# Mutations at the interface between a nanobody and ribosomal protein uL22

The site on the target, bacterial large ribosomal subunit protein uL22, posed a mixed chemical problem. Its helices and loops placed nonpolar side chains among charged ones, so a binder had to cover hydrophobic surface while accommodating the charges beside it.

Target sequence: MATAKLRYVRIAPRKLRVLADMVRGKPVARAIEELRFTQRSGARPLFKLLVSAVANAEQAAGDVDLDRLYVRRITVDQGPILKRWRPRAMGRATRINKKTSHVFVELAERT

Starting nanobody (VHH) sequence: QVQLVETGGGLVQPGGSLRLSCTASGFRFEFYAMNWVRQAPGKGLEWLSGISGFDNTTSYADSVKGRFTISRDNAKNTLYLQMNSLQPDDTAVYFCARGRFFPFTRDIDEIYYWGQGTQVTVSS

Structure prediction before any mutation:
């Protein structure tokens, strides 16, 4: 069993959950392939997350079978809201709230 | 079971060129860093070149930079080494080696899966 976390991703949780749902329960090899060909903004951070989780599994167990290793759990939690100000005409500013996310993934081998 | 089989070795004249191939099986080739390592007669192992999984980032030892080119064809599960301007001191057994998932390492002690090797002899 191997895990990885990604914190403070500057992508809203709702957007990342679409990608999390796409990969949940799938063999990690298939999940990585699907993320590589997905044009959504969160695909690259999730790809890197899965690569890190596989590396952790390989470090712990030596050799891993990527077709038997699967995404057992993936969760997306809301992180801090990043507050920004956009300059406007006549010295005014508008507050911009940018949501962030924390992503956790857990890999396991099918029996 | 991880298997790596090198081919393409042989006898070549100084200044010549040779292309080595390594066919991989038993693992998802495209996800792993791959390496070429050689052993000259009576010498230790010398890491020559590596190529990462996915993004094909390459690296070379100074002794072969500019003369050797590593590449891979993930559709054929095959790793290649193009060797140009060969000299007699390039004579060695050349090994294909599977590195870590994704990034390569120059540390031979972290490379656990090796082919049987193919002999390259550069001689007049």
């Amino acid at each position: 069993m191997a895990t990885a976390k990604l914190r403070y991703v500057r992508i809203a949780p709702r957007k990342l959950r679409v990608l999390a749902d796409m990969v949940r329960g799938k063999p990690v090899a298939r999940a990585i392939e699907e993320l590589r060909f997905t044009q959504r903004s969160g695909a690259r951070p999730l790809f890197k997350l899965l690569v890190s989780a596989v590396a952790n599994a390989e470090q712990a167990a030596g050799d891993v079978d990527l077709d038997r290793l699967y995404v057992r759990r993936i969760t997306v939690d809301q992180g801090p809201i990043l507050k920004r100000w956009r300059p406007r005409a006549m010295g005014r500013a508008t507050r911009i709230n940018k949501k962030t996310s924390h992503v956790f993934v857990e890999l396991a081998e099918r029996t | 079971q991880v298997q790596l089989v090198e081919t393409g070795g042989g006898l070549v004249q100084p200044g010549g060129s040779l292309r080595l191939s390594c066919t991989a099986s038993g693992f998802r080739f495209e996800f792993y860093a791959m390496n070429w390592v050689r052993q000259a007669p009576g010498k230790g192992l010398e890491w020559l070149s590596g190529i990462s999984g996915f993004d094909n980032t390459t690296s070379y030892a100074d002794s072969v930079k500019g003369r050797f080119t590593i590449s891979r064809d993930n559709a054929k599960n095959t790793l290649y080494l193009q060797m140009n301007s060969l000299q007699p001191d390039d004579t060695a057994v050349y090994f294909c080696a599977r590195g870590r998932f994704f990034p390569f390492t120059r540390d031979i002690d972290e490379i656990y899966y090796w082919g049987q090797g193919t002999q390259v002899t550069v001689s007049s």

All structures and outcomes here were computed, and remain plausible but unverified predictions. Numbering is sequential along each chain and follows no antibody scheme.

The starting binder used all three of its binding loops: R28, F31 and Y32 in CDR1, F54 in CDR2, and R98, F101, F102 and Y113 in CDR3. Each variant was made from the running best and compared with it, and only improvements were carried forward.

## F101->N

Binder F101 lay against target V51, V54 and L66 and made a backbone hydrogen bond to E58. With asparagine in its place, predicted binding worsened, and the starting design was retained. The variant could not be placed reliably on the target. A small polar amide was probably a poor partner for this hydrophobic patch.

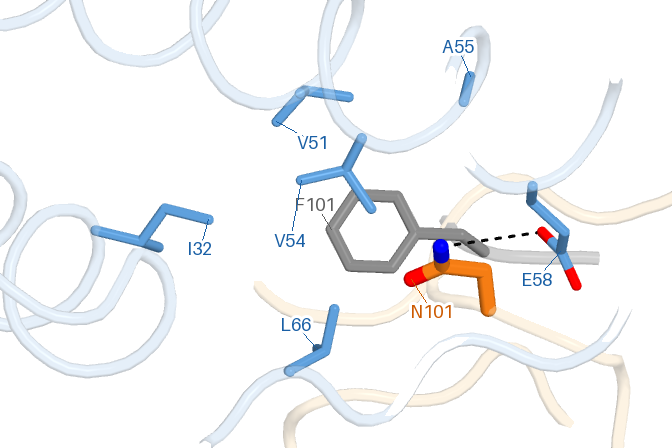
Binder F101->N, with the old side chain in gray, the new one in orange, and target I32, V51, V54, A55, E58 and L66 in blue. In every panel, a dashed line is a polar contact in that particular model; a bond that most other predictions lack is treated as absent in the text.

## R28->Y

Binder R28 formed salt bridges with target E33 and D67 and touched L66. Under R28->Y, the modelled interface became far stronger, and this variant became the running best.

Y28 rested against target A29, L66 and D67 and hydrogen-bonded to D67. Binder E30 exchanged its unfavorable proximity to target E33 for a salt bridge with R36, and binder R100 gained a hydrogen bond to target Q59. Tyrosine seemingly suited this edge by covering nonpolar surface while still offering the aspartate a donor.

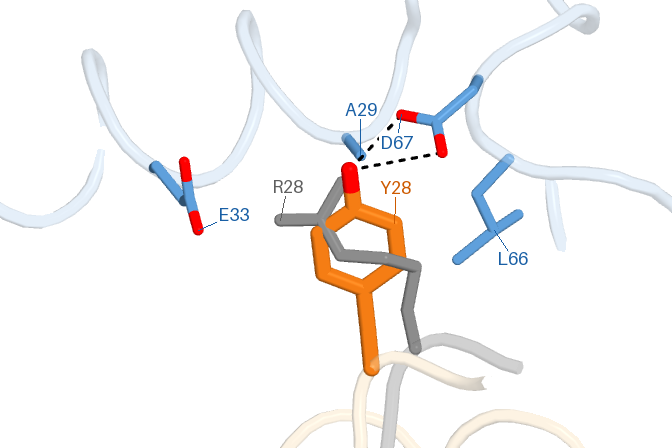
Binder R28->Y with target A29, E33, L66 and D67.

## F31->I

Binder F31 contacted target A29, I32 and L66. For the isoleucine variant, predicted affinity was far lower than for the running best. No dependable binding geometry emerged. Isoleucine is also hydrophobic, which suggested that the reach or flat shape of the ring mattered.

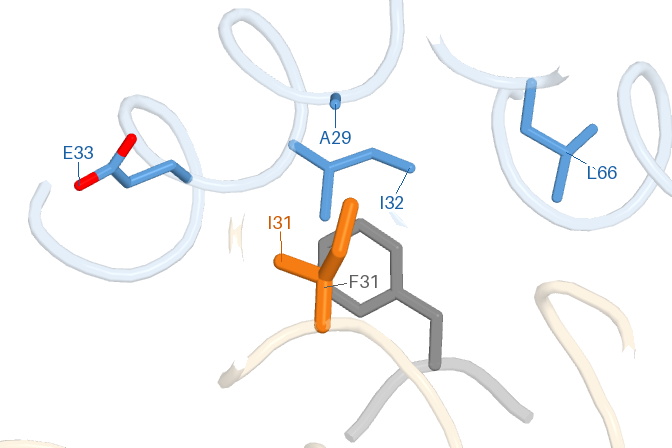
Binder F31->I with target A29, I32, E33 and L66.

## Y28->F

Binder Y28 touched target A29, L66 and D67, with a hydrogen bond to D67. The phenylalanine variant was predicted to bind far less tightly than the running best, so Y28 stayed. The arrangement of the complex became uncertain. Because only the hydroxyl had been removed, the bond to D67 was probably central to the value of tyrosine.

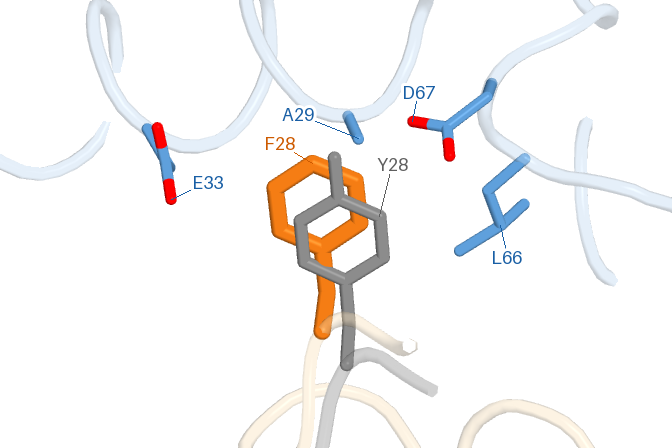
Binder Y28->F with target A29, E33, L66 and D67.

## F54->W

Binder F54 sat against target I32, R36, F47 and V51. With tryptophan there, computed binding worsened greatly, and F54 was kept. The variant had no well-defined position on the target. The larger indole may not have fitted among these helical side chains.

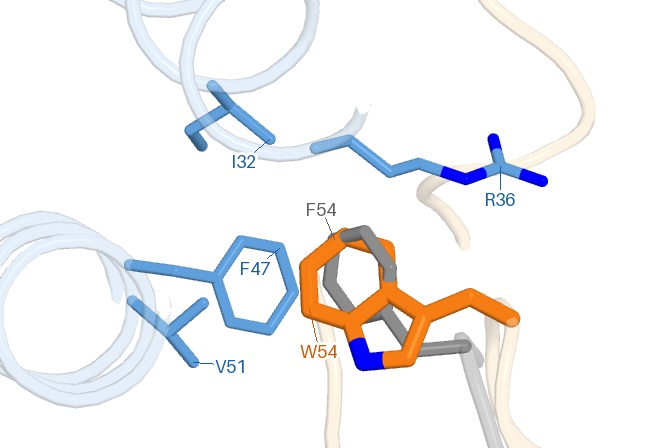
Binder F54->W with target I32, R36, F47 and V51.

## F31->V

Valine replaced the binder ring that covered target A29, I32 and L66. Under this mutation, the predicted interface became far weaker, and no trustworthy contacts could be assigned. As with isoleucine, a short, beta-branched side chain probably could not span the same surface.

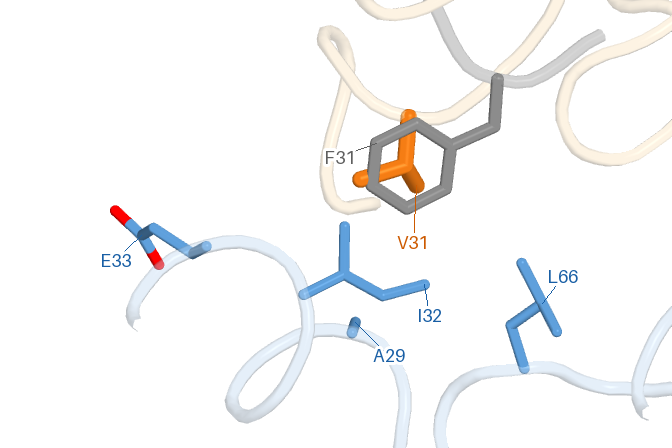
Binder F31->V with target A29, I32, E33 and L66.

## Y32->L

Binder Y32 leaned on target L66. The computed affinity of the leucine variant fell far below that of the running best, and its placement was unreliable. The contact with L66 alone did not readily explain so large a loss; the ring may also have supported the neighboring binder loops.

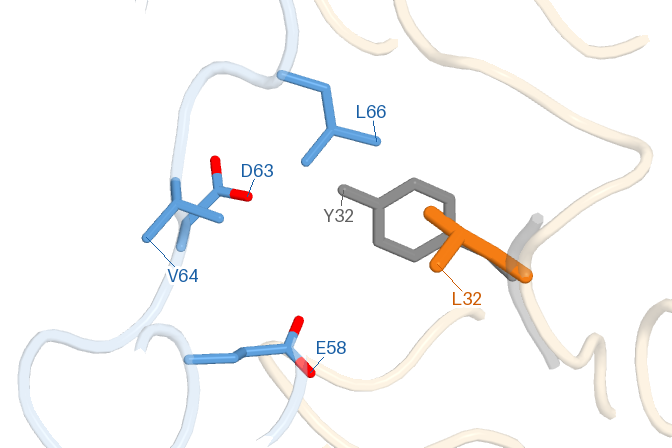
Binder Y32->L, laid onto the earlier design's pose, with target E58, D63, V64 and L66.

## R98->N

Binder R98 formed a salt bridge with target D63. The asparagine variant was expected to bind far less tightly, and it was discarded.

N98 made no persistent target contact. Binder R100 lost its bond to target Q59 and binder F101 left target I32, although binder F31 gained target E33. Asparagine presumably lacked both the length and the charge to engage D63.

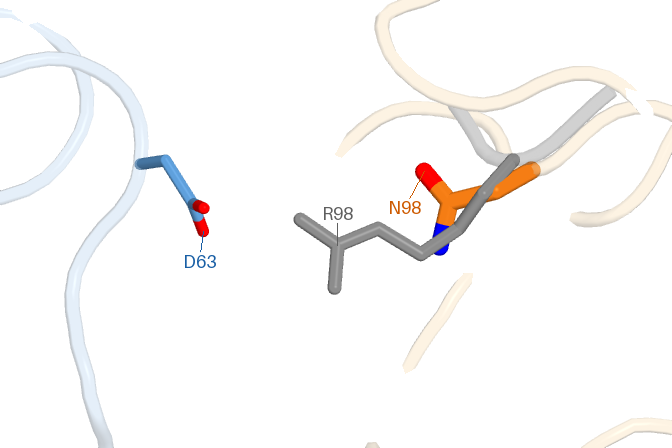
Binder R98->N with target D63.

## F54->L

Leucine replaced the binder ring that met target I32, R36, F47 and V51. Predicted binding worsened sharply, and the docking was left unresolved. Since a larger aromatic and a smaller aliphatic residue had both fared badly, this spot appeared to select for the size and shape of phenylalanine.

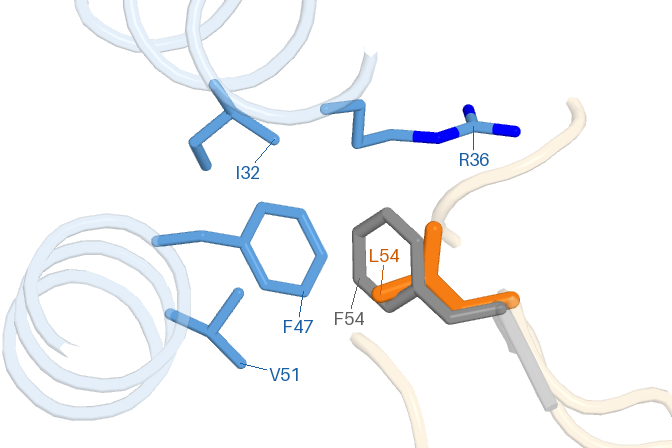
Binder F54->L with target I32, R36, F47 and V51.

## F101->L

In the running best, binder F101 touched target I32, V51, V54 and L66, with a backbone hydrogen bond to E58. Under F101->L, the modelled interface became far weaker.

Leucine retained only target V51 and V54. Binder F54 also lost target V51, and binder R100 its bond to target Q59. Hydrophobicity alone seemed insufficient here, with the fit probably depending on side-chain shape.

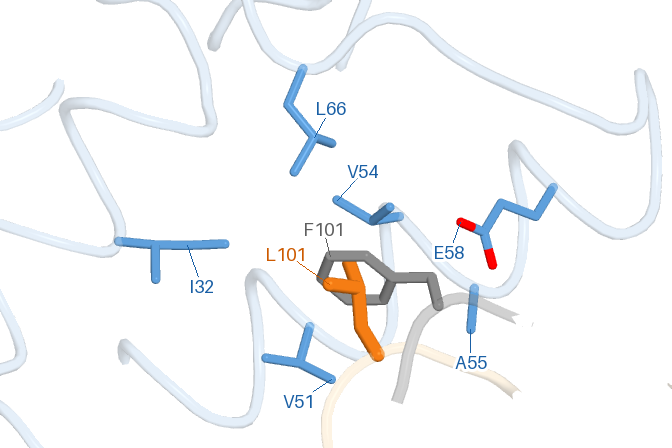
Binder F101->L with target I32, V51, V54, A55, E58 and L66.

## E30->D

Binder E30, in CDR1, formed a salt bridge with target R36. Predicted affinity was higher with aspartate, and this variant became the running best. D30 preserved the bridge, while binder F31 added a contact with target E33. The shorter side chain may have held the same charge pair with less flexibility to lose on binding.

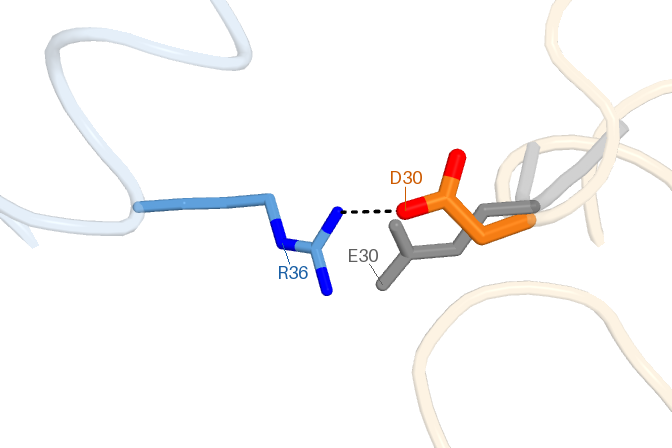
Binder E30->D with target R36.

## N56->G, F101->I, P103->E and F104->I

Binder N56 in CDR2 and P103 and F104 in CDR3 had no lasting target contacts, whereas F101 met target I32, V51, V54, E58 and L66. The variant with all four mutations was predicted to bind more tightly than the running best and replaced it.

I101 lay against target V51, V54 and A55, without the backbone bond to E58, and the other new residues made no consistent contact. Binder Y32 now touched and hydrogen-bonded to target E58, and binder F54 gained a backbone hydrogen bond to target R36. The loops may have settled more favorably, but no single mutation could be credited.

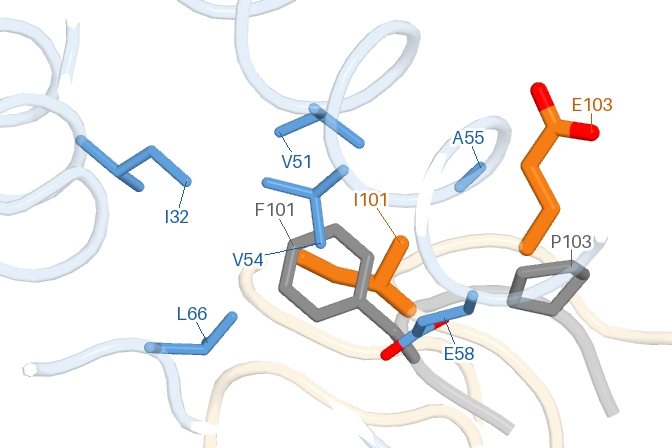
Binder F101->I and P103->E with target I32, V51, V54, A55, E58 and L66.

## D30->G

Binder D30 was paired with target R36. With glycine substituted, computed binding worsened greatly, and D30 remained. No reliable complex was obtained. Loss of the salt bridge was the likely cause, perhaps compounded by a more flexible CDR1.

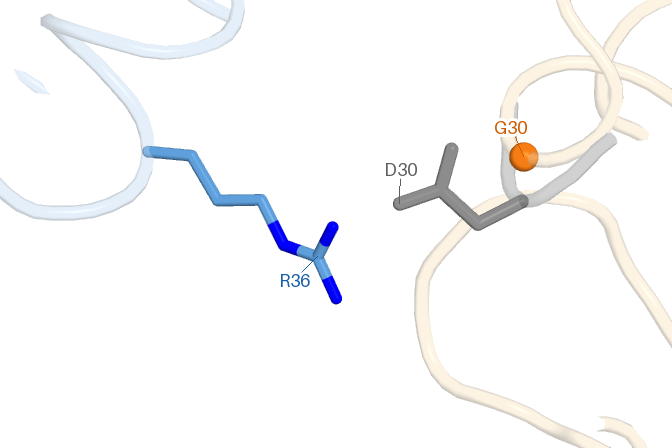
Binder D30->G with target R36.

## Y28->R, D30->Q, F31->V and F54->Y

Binder Y28 and F31 together covered target A29, I32, E33, L66 and D67. Binder D30 bridged to target R36, and binder F54 met target I32, R36, F47 and V51. Under the four mutations, the predicted interface became far weaker, and none was kept.

The binder's orientation was uncertain. Arginine at 28 and valine at 31 had each been unfavorable in earlier comparisons, so the loss said little about D30->Q or F54->Y individually.

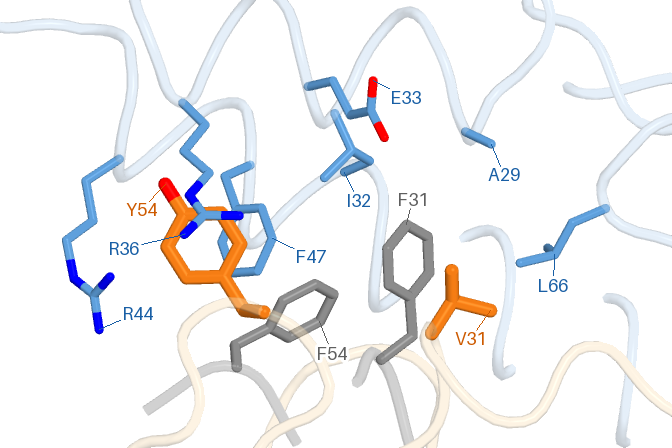
Binder F54->Y and F31->V with target A29, I32, E33, R36, R44, F47 and L66.

## F102->A

Binder F102 rested on target V51. The alanine variant had higher computed affinity and became the running best.

A102 only grazed V51. Binder Y32 lost its packing against target E58 while keeping the hydrogen bond, and binder F54 lost its backbone bond to target R36. These contacts did not explain the gain, although removing a bulky ring might have eased the fit of CDR3.

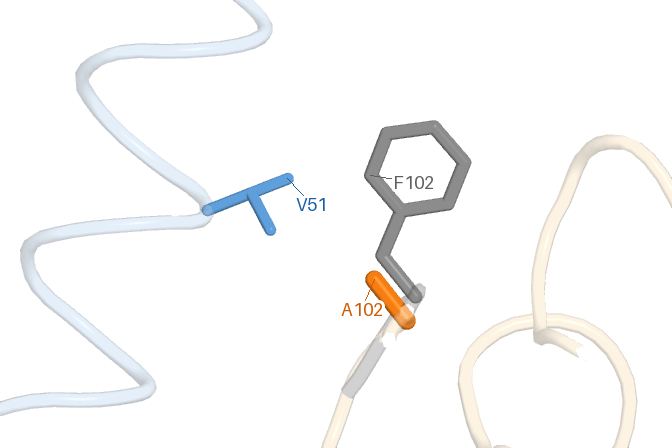
Binder F102->A with target V51.

## I101->F

Binder I101 by now contacted target V51, V54, A55 and E58, with a backbone hydrogen bond to E58. The phenylalanine variant was predicted to bind about as tightly as the running best, and I101 was retained.

The ring kept target V51, V54 and the backbone bond, and reached I32 and L66 in place of A55. Binder Y32 lost its bond to target E58. The two side chains appeared to be comparable ways of covering this patch, so isoleucine alone probably had not driven the earlier four-mutation gain.

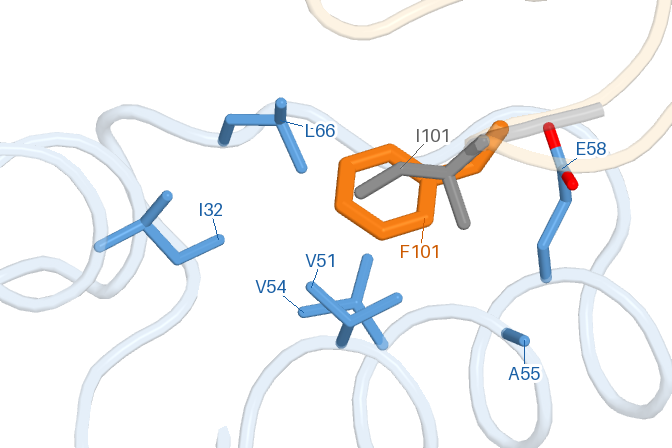
Binder I101->F with target I32, V51, V54, A55, E58 and L66.

## F31->Y, Y32->N, R100->Q and I101->V

Binder F31 touched target A29, I32, E33 and L66, and binder Y32 engaged target E58 and L66. Binder R100 hydrogen-bonded to target Q59 and the A55 backbone, while binder I101 covered target V51, V54, A55 and E58. With all four mutated, predicted affinity was far lower than for the running best.

No credible binding mode was found. Packing and hydrogen bonding were probably disturbed together, and the individual effects could not be separated.

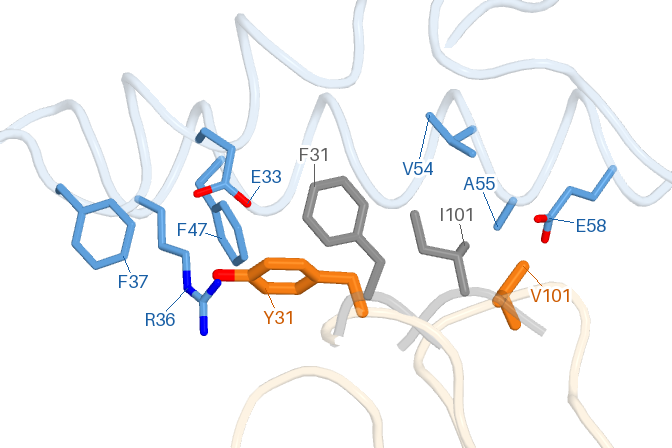
Binder I101->V and F31->Y, laid onto the earlier design's pose, with target E33, R36, F37, F47, V54, A55 and E58.

## I101->R

Arginine replaced the binder isoleucine that lay on target V51, V54, A55 and E58. Under this mutation, the modelled interface became far weaker.

The binder shifted, and R101 merely brushed target V51. Binder Y28, F31 and Y32 lost their packing against target D67, E33 and L66, respectively, while F31 picked up target V54. The cost of burying a charge on nonpolar surface probably outweighed any attraction to target E58.

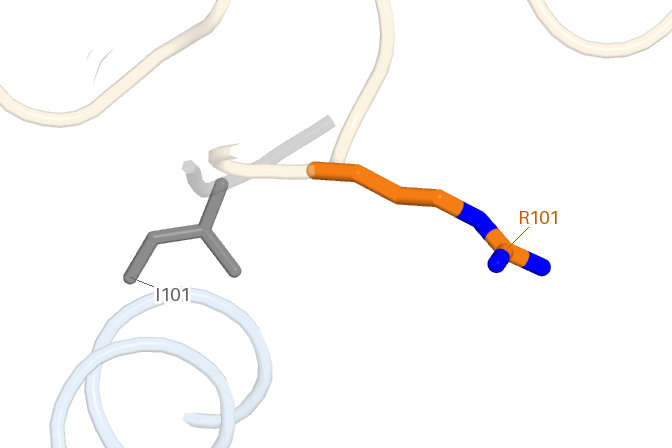
Binder I101->R, with the old binder laid onto the new pose.

## I111->F

Binder I111, in CDR3, had no stable contact with the target. With phenylalanine there, predicted binding held about steady, and the running best was unchanged. F111 likewise did not engage the target. Binder Y112 gained a contact with target G62 and binder Y32 lost its bond to target E58, changes that may have been minor or offsetting.

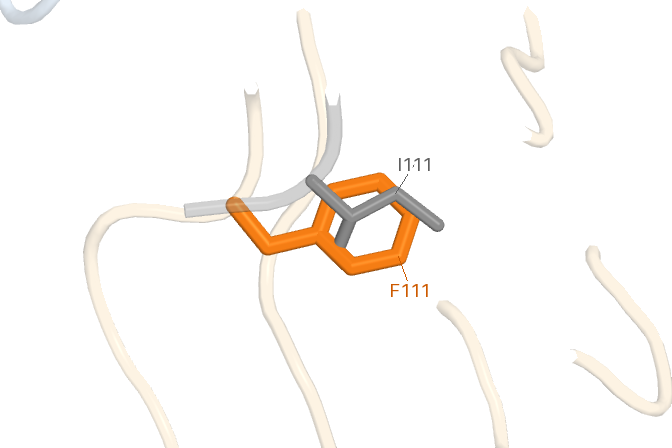
Binder I111->F, with no target residue near enough to be drawn.

## The final design and what the target favors

The overall best design carried R28->Y, E30->D, N56->G, F101->I, F102->A, P103->E and F104->I. It was predicted to bind far better than the starting nanobody, and its interface was modelled with confidence.

Final sequence: QVQLVETGGGLVQPGGSLRLSCTASGFYFDFYAMNWVRQAPGKGLEWLSGISGFDGTTSYADSVKGRFTISRDNAKNTLYLQMNSLQPDDTAVYFCARGRIAEITRDIDEIYYWGQGTQVTVSS

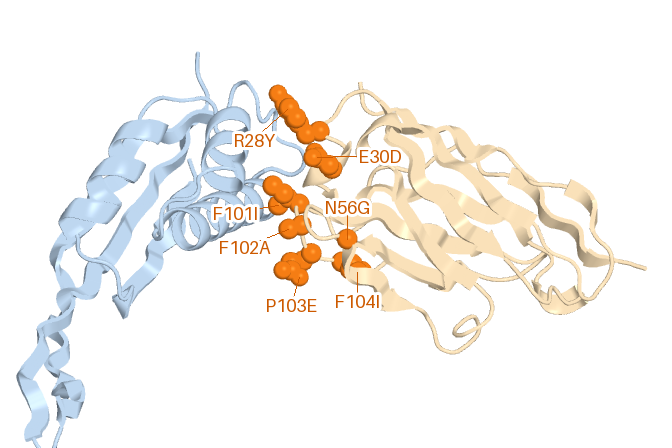
The whole final complex, with the target in pale blue, the binder in pale orange, and side chains that differ from the start as orange spheres.

The predictions favored closely fitted hydrophobic side chains at the center of the interface. Binder F31 covered target A29, I32 and L66, and binder F54 covered target I32, R36, F47 and V51. Either isoleucine or phenylalanine at binder position 101 suited target V51 and V54, while alanine was preferred to phenylalanine at binder position 102.

Around this center, they favored specific polar partners: tyrosines at binder positions 28 and 32, sharing target L66 and bonding to D67 and E58, respectively; an acid at binder position 30 for target R36, preferably aspartate despite the nearby like charge of target E33; and arginine at binder position 98 for target D63. Binder R100 and Y113 added hydrogen bonds, but neither was varied alone.

The predictions argued against removing the hydroxyl of binder Y28 or the charges at 30 and 98, replacing the rings at 31, 32 or 54 with aliphatic side chains, enlarging 54 to tryptophan, and placing leucine, asparagine or arginine at 101.